The target is a DUF3231 family protein from Bacillaceae.

Target sequence: MRNPFEAIKETIKNFADNEPKPPLHVGEVMDLWTLYTAFHEAHSLYYIALNMTTDPELLHTIHTAIEGSREDTKMIEDFLLKEGVPLPLTNAEKPLSNPDSVPEGVKLTDDEIANLISVKVAAV

Starting minibinder: SPFRRLRREYRLQRGFAAAVLLLRAFKAKRDGDDEEMEEAIRRARELAEEGGVVEEVEEVAELILN

Modelled complex:
């Protein structure tokens, strides 16, 4: 799986050749939706972790992660809306994954998450 | 430990967010919106240390600014 920075560099080099590009294309939308959903799932995991510890140092780390996760999710949300792309309705009508119904130990590894996300950002 | 995994996961998230900001900056440049381009690059740089992608972000930012 390629990291997203290499994929962005390829995207930039294609535009540097002065090729006109249309608005976000369906595959790019799907990639950004996947990333947005993954960030929301990570945010939920941070809240779960918050309720599992009383260690002040770990609580500080978790609060930092919650704050940053909110910022990152909002940033992607704003980008999608600016590009005229509807947000995925994971919370309202069609949840992609319901955390309340996930059995214990059913979590994606860091590598699995990175693989799903890094390839998808490159599709721009 | 689960908290080391949590820290790694958060670091990866910040790195991907920086990458998305760079994509935003590039599109703003193509639209002629230099103010938005510069703001998106600035925000990507803020995230770069947390995400461990400082050199990657600078390399892409240089490409965008050229």
């Amino acid at each position: 799986m390629r990291n997203p920075f290499e994929a962005i560099k390829e995207t930039i080099k294609n535009f540097a050749d002065n090729e006109p590009k249309p608005p976000l294309h369906v595959g790019e939308v799907m990639d950004l939706w996947t990333l947005y959903t993954a960030f929301h799932e990570a945010h939920s995991l941070y809240y779960i972790a918050l309720n599992m510890t009383t260690d002040p140092e770990l609580l500080h780390t978790i609060h930092t992660a919650i704050e940053g996760s909110r910022e990152d999710t909002k940033m992607i949300e704003d980008f999608l809306l600016k590009e005229g792309v509807p947000l995925p309705l994971t919370n309202a009508e069609k949840p992609l994954s319901n955390p309340d119904s996930v059995p214990e130990g059913v979590k994606l590894t860091d590598d699995e998450i990175a693989n799903l996300i890094s390839v998808k950002v490159a599709a721009v | 430990s689960p908290f080391r995994r949590l820290r790694r996961e958060y670091r990866l998230q910040r790195g991907f967010a920086a990458a998305v900001l760079l994509l935003r900056a590039f599109k703003a440049k193509r639209d002629g919106d230099d103010e938005e381009m510069e703001e998106a690059i600035r925000r990507a740089r803020e995230l770069a240390e947390e995400g461990g992608v400082v050199e990657e972000v600078e390399e892409v930012a240089e490409l965008i600014l050229n």

Nothing here was measured in a lab: the structures and all effects on binding are a model's predictions.

## Positions 24 and 27

What happens when the binder's first helix takes R to M at position 24 and K to R at position 27? The mutant comes out ahead in the prediction and becomes the best design so far. M24 still lies against the target's M75 and F79, giving up a hydrogen bond to the M75 backbone. K27 touched only F79, whereas R27 also reaches K21 and L24, hydrogen bonds to the P22 backbone and forms a salt bridge with E83. Methionine suits a greasy patch, and arginine's reach may outweigh the nearby positive charge of K21, but either mutation could be responsible.

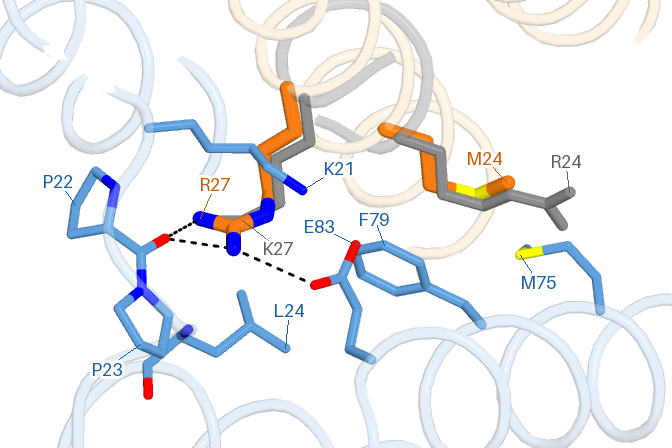
R to M at 24 and K to R at 27 near the target's M75, F79 and E83, with old side chains gray, new ones orange and target residues blue. Here and below, any dashes link polar atoms that lie close in one sampled model; the discussion ignores those that don't recur across predictions.

## Positions 2 and 26

How does the binder fare with P to M at position 2 and F to I at position 26? Predicted binding hardly moves, and neither is kept. M2 only grazes the target's L58, where proline had no steady contact. I26 covers the target's I12 and F15 as phenylalanine did, so an aromatic ring seems optional.

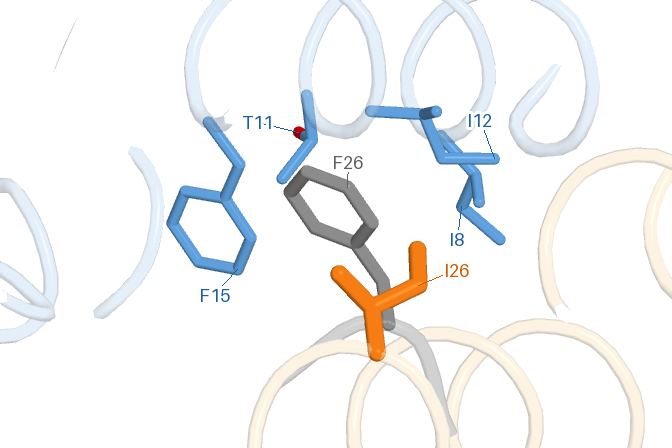
F to I at 26, with the target's I12 and F15.

## Positions 13 and 53

What about Q to I at position 13, with V to F at position 53 in the third helix? By the model, this mutant is far less likely to bind. Q13 touched the target's F39 and S69 and hydrogen bonded to D72. Isoleucine keeps F39 and reaches V121, but its side chain cannot hydrogen bond. F53 meets the target's F5 as valine did. Lost polarity is a plausible cause, though the extra bulk at 53 may also matter.

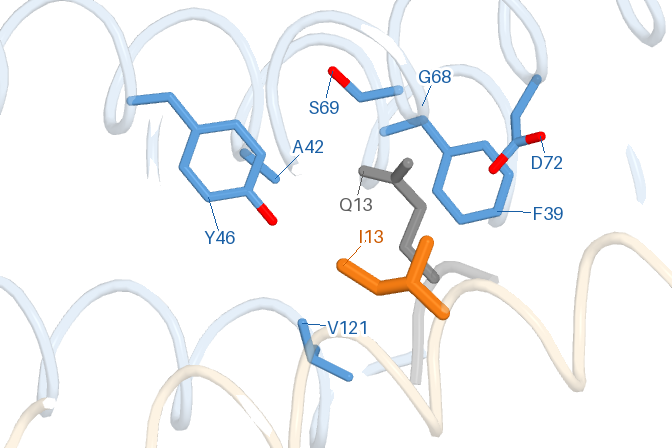
Q to I at 13, among the target's F39, S69, D72 and V121.

## Positions 3 and 22

What do F to A at position 3 and L to A at position 22 do? Together they are predicted to boost binding, and both are carried forward. F3 was by now only brushing the target's L58, while A3 settles against E57 and L58. A22 loses leucine's contact with the target's F5 and just skims I8. The binder's R7 gains a salt bridge to E57 and a hydrogen bond to T61, suggesting that less bulk lets the helix seat better.

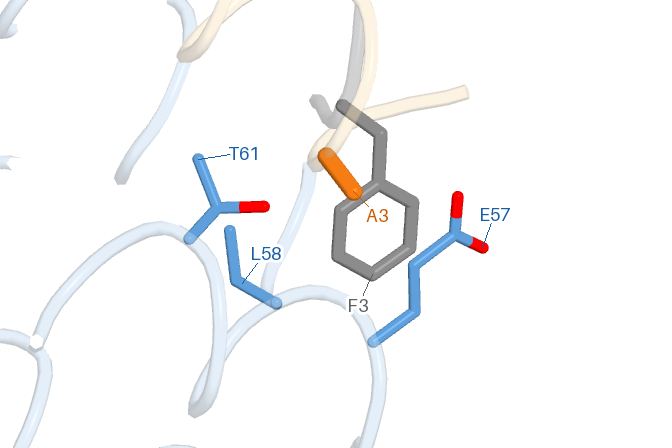
F to A at 3 by the target's E57, L58 and T61, with the old binder laid onto the new pose.

## Positions 9 and 31

Do E to P at position 9 and D to E at position 31 make a difference? The prediction stays about level, so the best design so far stands. P9 touches the target's S118 and V121 just as glutamate did, although proline often strains helices. E31 keeps the salt bridge to the target's K21 and adds one to K82, with no net gain for the pair.

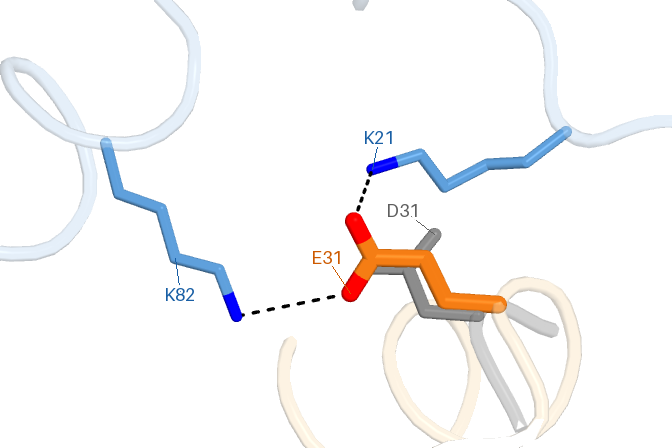
D to E at 31, with the target's K21 and K82.

## Positions 14 and 56

What follows from R to H at position 14 and E to Q at position 56? The mutant comes out behind in the prediction. R14 lay along the target's G68, hydrogen bonded to its backbone and formed salt bridges with E71 and D72. The shorter, mostly neutral histidine manages only a hydrogen bond to D72. Q56 retains its contact with the target's F5, so losing the positive charge beside that acidic patch is the likelier cause.

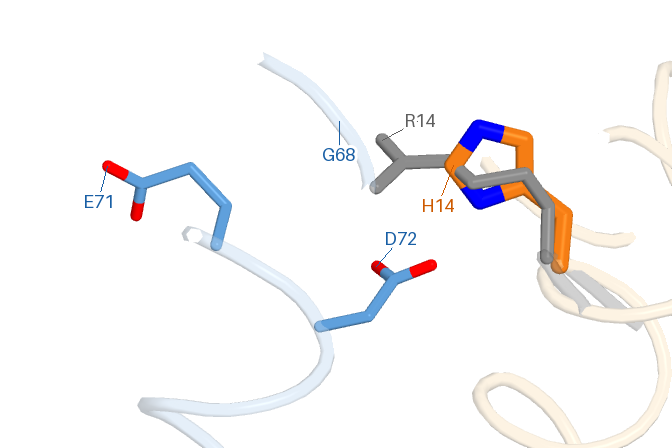
R to H at 14, facing the target's G68, E71 and D72.

## Positions 31 and 63

And D to Q at position 31, with L to Y at position 63? These are predicted to diminish binding. Neutral Q31 gives up the salt bridge to the target's K21 and only grazes E83. L63 spanned the target's K9, I12 and K13, but tyrosine holds on to I12 alone. Either the lost charge or a poorly fitting ring could explain the decline.

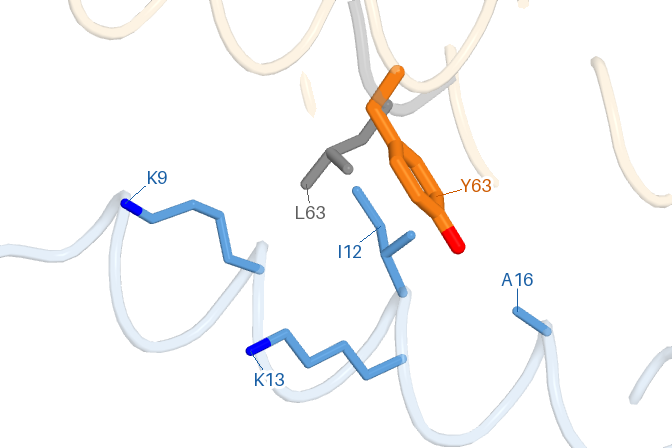
L to Y at 63, alongside the target's K9, I12 and K13.

## Positions 13 and 64

What does the model make of Q to E at position 13 and I to N at position 64? It puts the mutant far behind. E13 still touches the target's F39 and hydrogen bonds to Y46, but now sets a negative charge beside D72, formerly a hydrogen bond partner. Polar N64 scarcely reaches the target's I12, which isoleucine rested against. Charge repulsion and lost hydrophobic contact may both contribute.

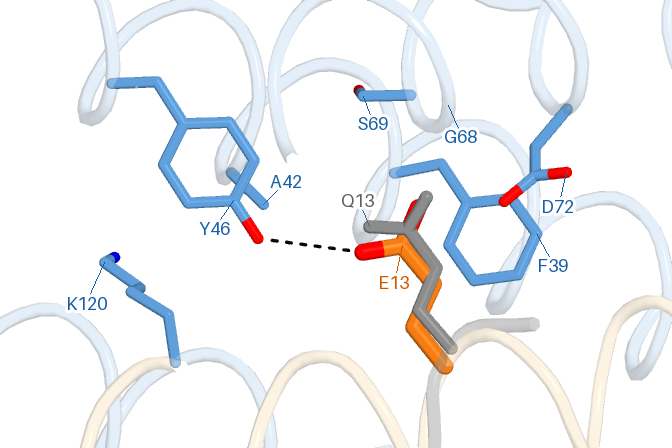
Q to E at 13, near the target's F39, Y46 and D72.

## Positions 9 and 30

Where do E to A at position 9 and R to L at position 30 leave the design? It is more likely to bind, by the model, and this becomes the best design so far. A9 keeps the contacts with the target's S118 and V121. L30 stays on the target's F15 and K21, dropping arginine's hydrogen bonds to the A16 and E19 backbone. The binder's R5 also gains a salt bridge to D111. Alanine favors helices, and leucine removes a positive charge beside K21, so either might help.

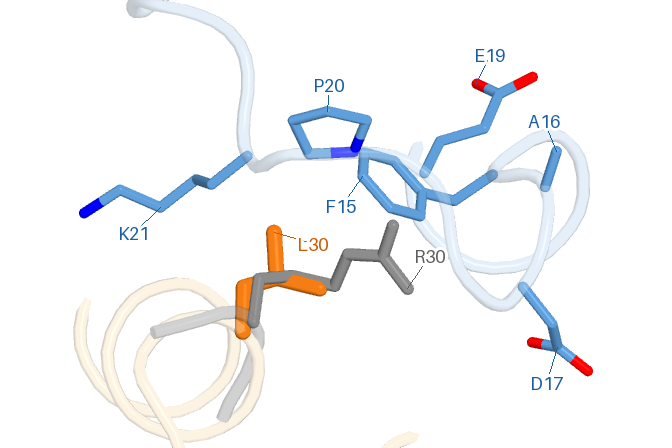
R to L at 30, with the target's F15, A16, E19 and K21.

## Positions 5 and 64

How do R to N at position 5 and I to M at position 64 turn out? Predicted binding drops sharply. N5 stays against the target's A114, but trades a salt bridge to D111 and a hydrogen bond to N115 for a hydrogen bond to S118. M64 leaves the target's I12 and makes only glancing contact with E28 and L32. Both replacements for I64 have accompanied large losses, hinting that its branched, nonpolar shape matters, though neither was tested alone.

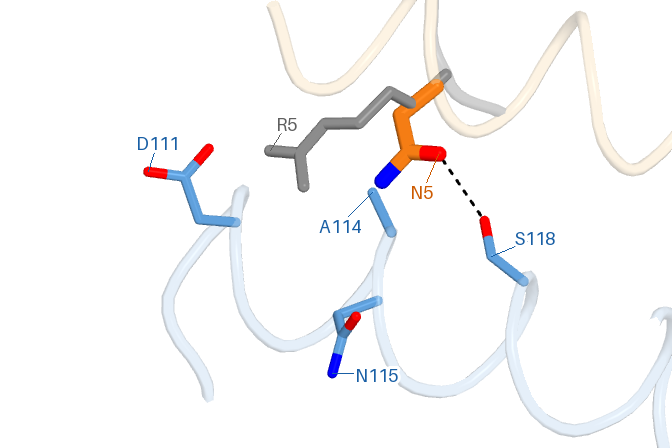
R to N at 5, near the target's D111, A114, N115 and S118.

## Positions 12 and 26

What comes of L to M at position 12 and F to Y at position 26? The mutant roughly ties in the prediction and is set aside. M12 takes over leucine's contact with the target's V121, while Y26 keeps the target's I12 but loses F15. The binder's Q13 switches its hydrogen bond from D72 to S69, so that particular pairing with D72 appears dispensable.

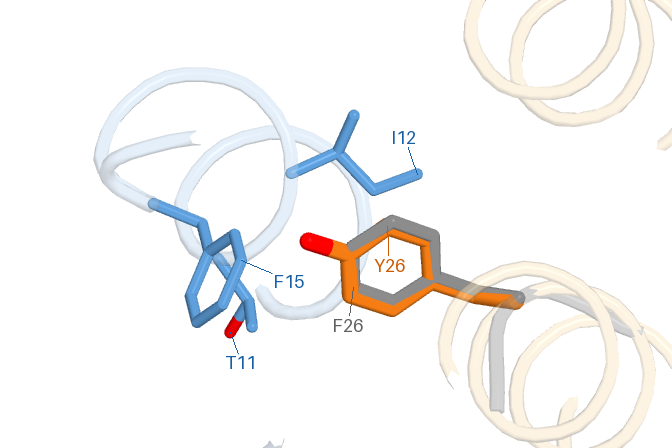
F to Y at 26, by the target's T11, I12 and F15.

## Positions 7 and 23

What if the binder takes R to P at position 7 and L to A at position 23? The pair is predicted to diminish binding greatly. R7 had a salt bridge to the target's E57 and a hydrogen bond to T61; proline makes no lasting contact and may distort the helix. L23 spanned the target's I8 and F79, but alanine reaches only I8. Both sites lose contacts, so the cost cannot be assigned to one.

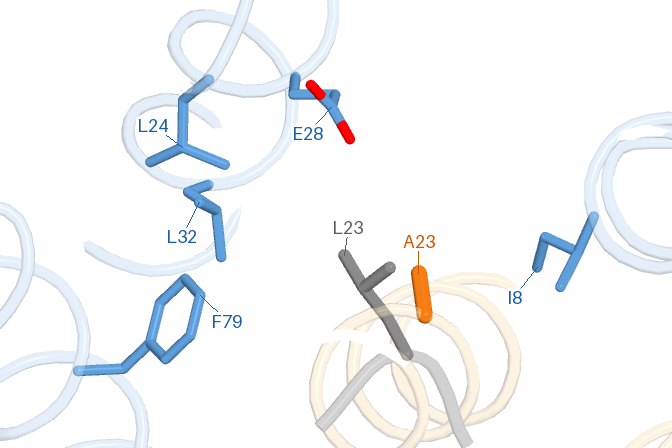
L to A at 23, with the target's I8, L32 and F79.

## Positions 26 and 27

What is the effect of F to R at position 26 and R to A at position 27? The model finds this mutant less likely to bind. R26 keeps the target's I12, exchanges F15 for T11 and gains a salt bridge to E28. A27 touches only F79, losing K21, L24, the P22 backbone and the salt bridge to E83. The new charge pair apparently cannot replace that network, although arginine may also suit the nonpolar site at 26 poorly.

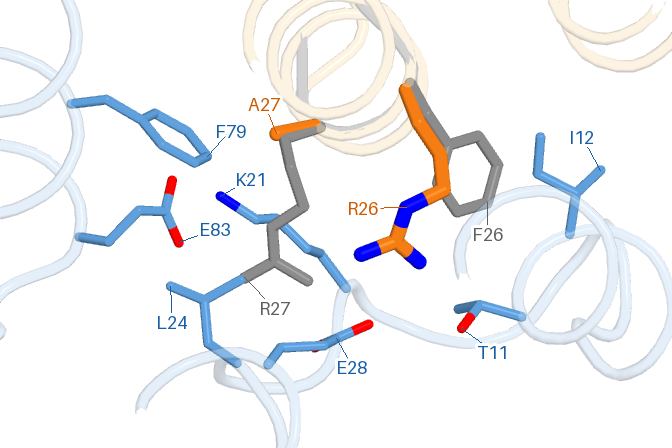
F to R at 26 and R to A at 27, among the target's I12, E28, F79 and E83.

## Positions 3 and 16

Do A to K at position 3 and F to Y at position 16 shift anything? Predicted binding is essentially unchanged, and both are left out. K3 gives up the target's L58 and forms a salt bridge to E57, but the binder's R7 loses its own, so the charges may simply trade places. Y16 keeps the target's P4, L35, F39 and V124, losing only M1.

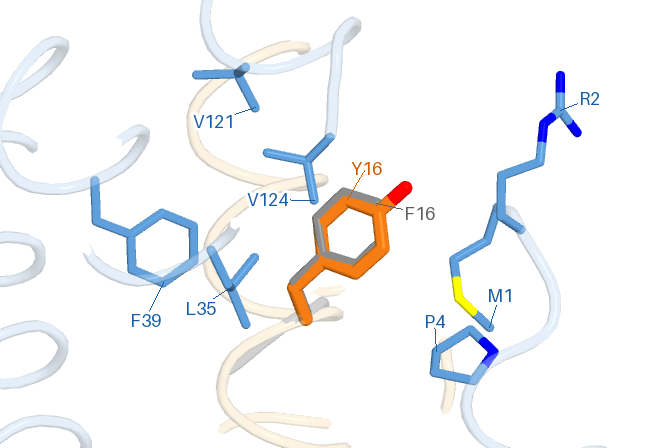
F to Y at 16, surrounded by the target's P4, L35, F39 and V124.

## Positions 6 and 24

How about L to K at position 6 and M to F at position 24? This mutant lands far behind in the prediction. L6 nestled among the target's Y46, L58, T61 and I117. Lysine loses Y46 and T61, picks up A114 and brings a charge into largely nonpolar surroundings, which is probably costly. F24 keeps the target's F79 but swaps M75 for K82, so the rigid ring may share the blame.

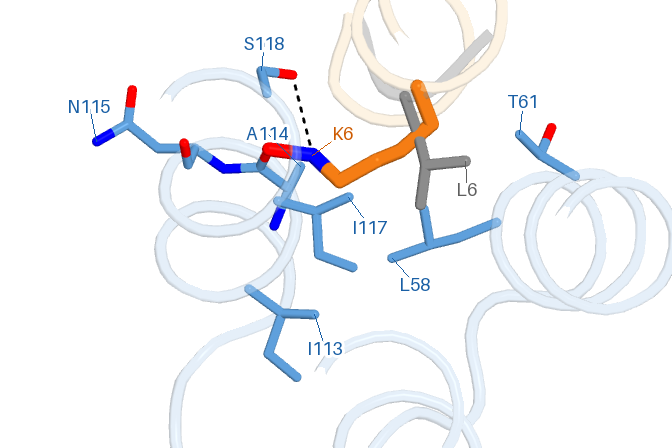
L to K at 6, near the target's L58, T61, A114 and I117.

## Positions 5 and 22

What changes with R to H at position 5 and A to S at position 22? The prediction is much the same, and neither is adopted. H5 loses the salt bridge to the target's D111 but lies against A114, N115 and S118, hydrogen bonding to the last. S22 only skims the target's F5 and I8. That salt bridge looks optional, which points toward position 64 in the earlier loss with N5 and M64.

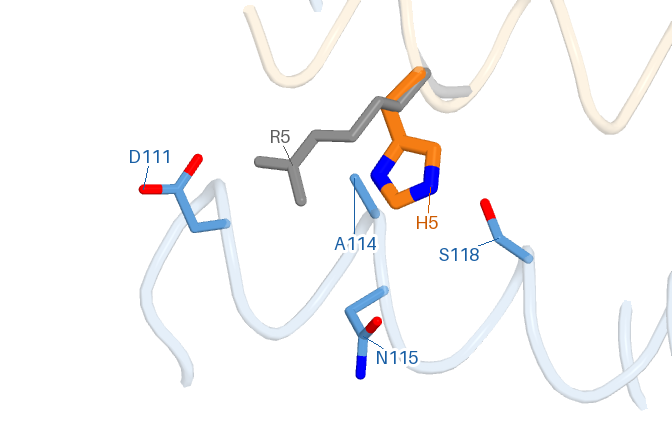
R to H at 5, beside the target's D111, A114, N115 and S118.

## What this target wants

The best design overall carries A3, A9, A22, M24, R27 and L30. It comes out far ahead of the start in the prediction, with a confidently modelled interface.

Final sequence: SPARRLRRAYRLQRGFAAAVLALMAFRAKLDGDDEEMEEAIRRARELAEEGGVVEEVEEVAELILN

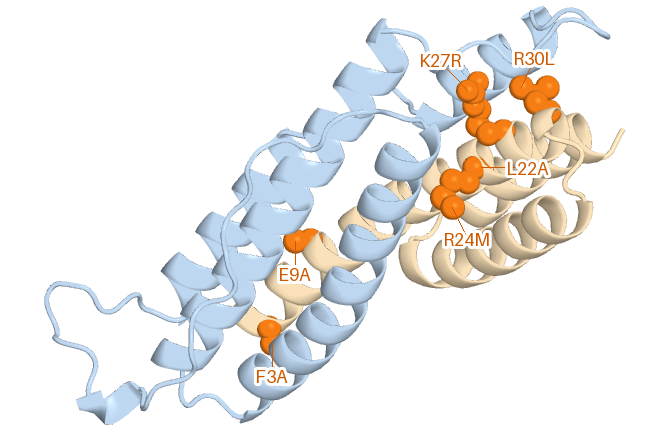
The whole final complex, with the target pale blue, the binder pale orange and side chains that differ from the start as orange spheres.

Since mutations came in pairs, preferences at single positions are inferences. The predictions favor a long first helix with nonpolar side chains at binder positions 6, 16, 23, 24, 26 and 30, meeting target residues such as L58, F39, F79, M75, I12 and F15. The third helix adds L63 and I64 against the target's I12. Alanine serves well at binder positions 3, 9 and 22.

On the polar side, they favor glutamine at binder position 13 and arginines at 7, 14 and 27, facing the target's E57, its E71 and D72, and its E83, respectively. An acid at binder position 31 pairs with the target's K21.

The predictions argue against replacing those arginines or I64, placing isoleucine or an acid at 13, putting a charge at 6, shrinking L23, and adding rings at 24, 53 or 63.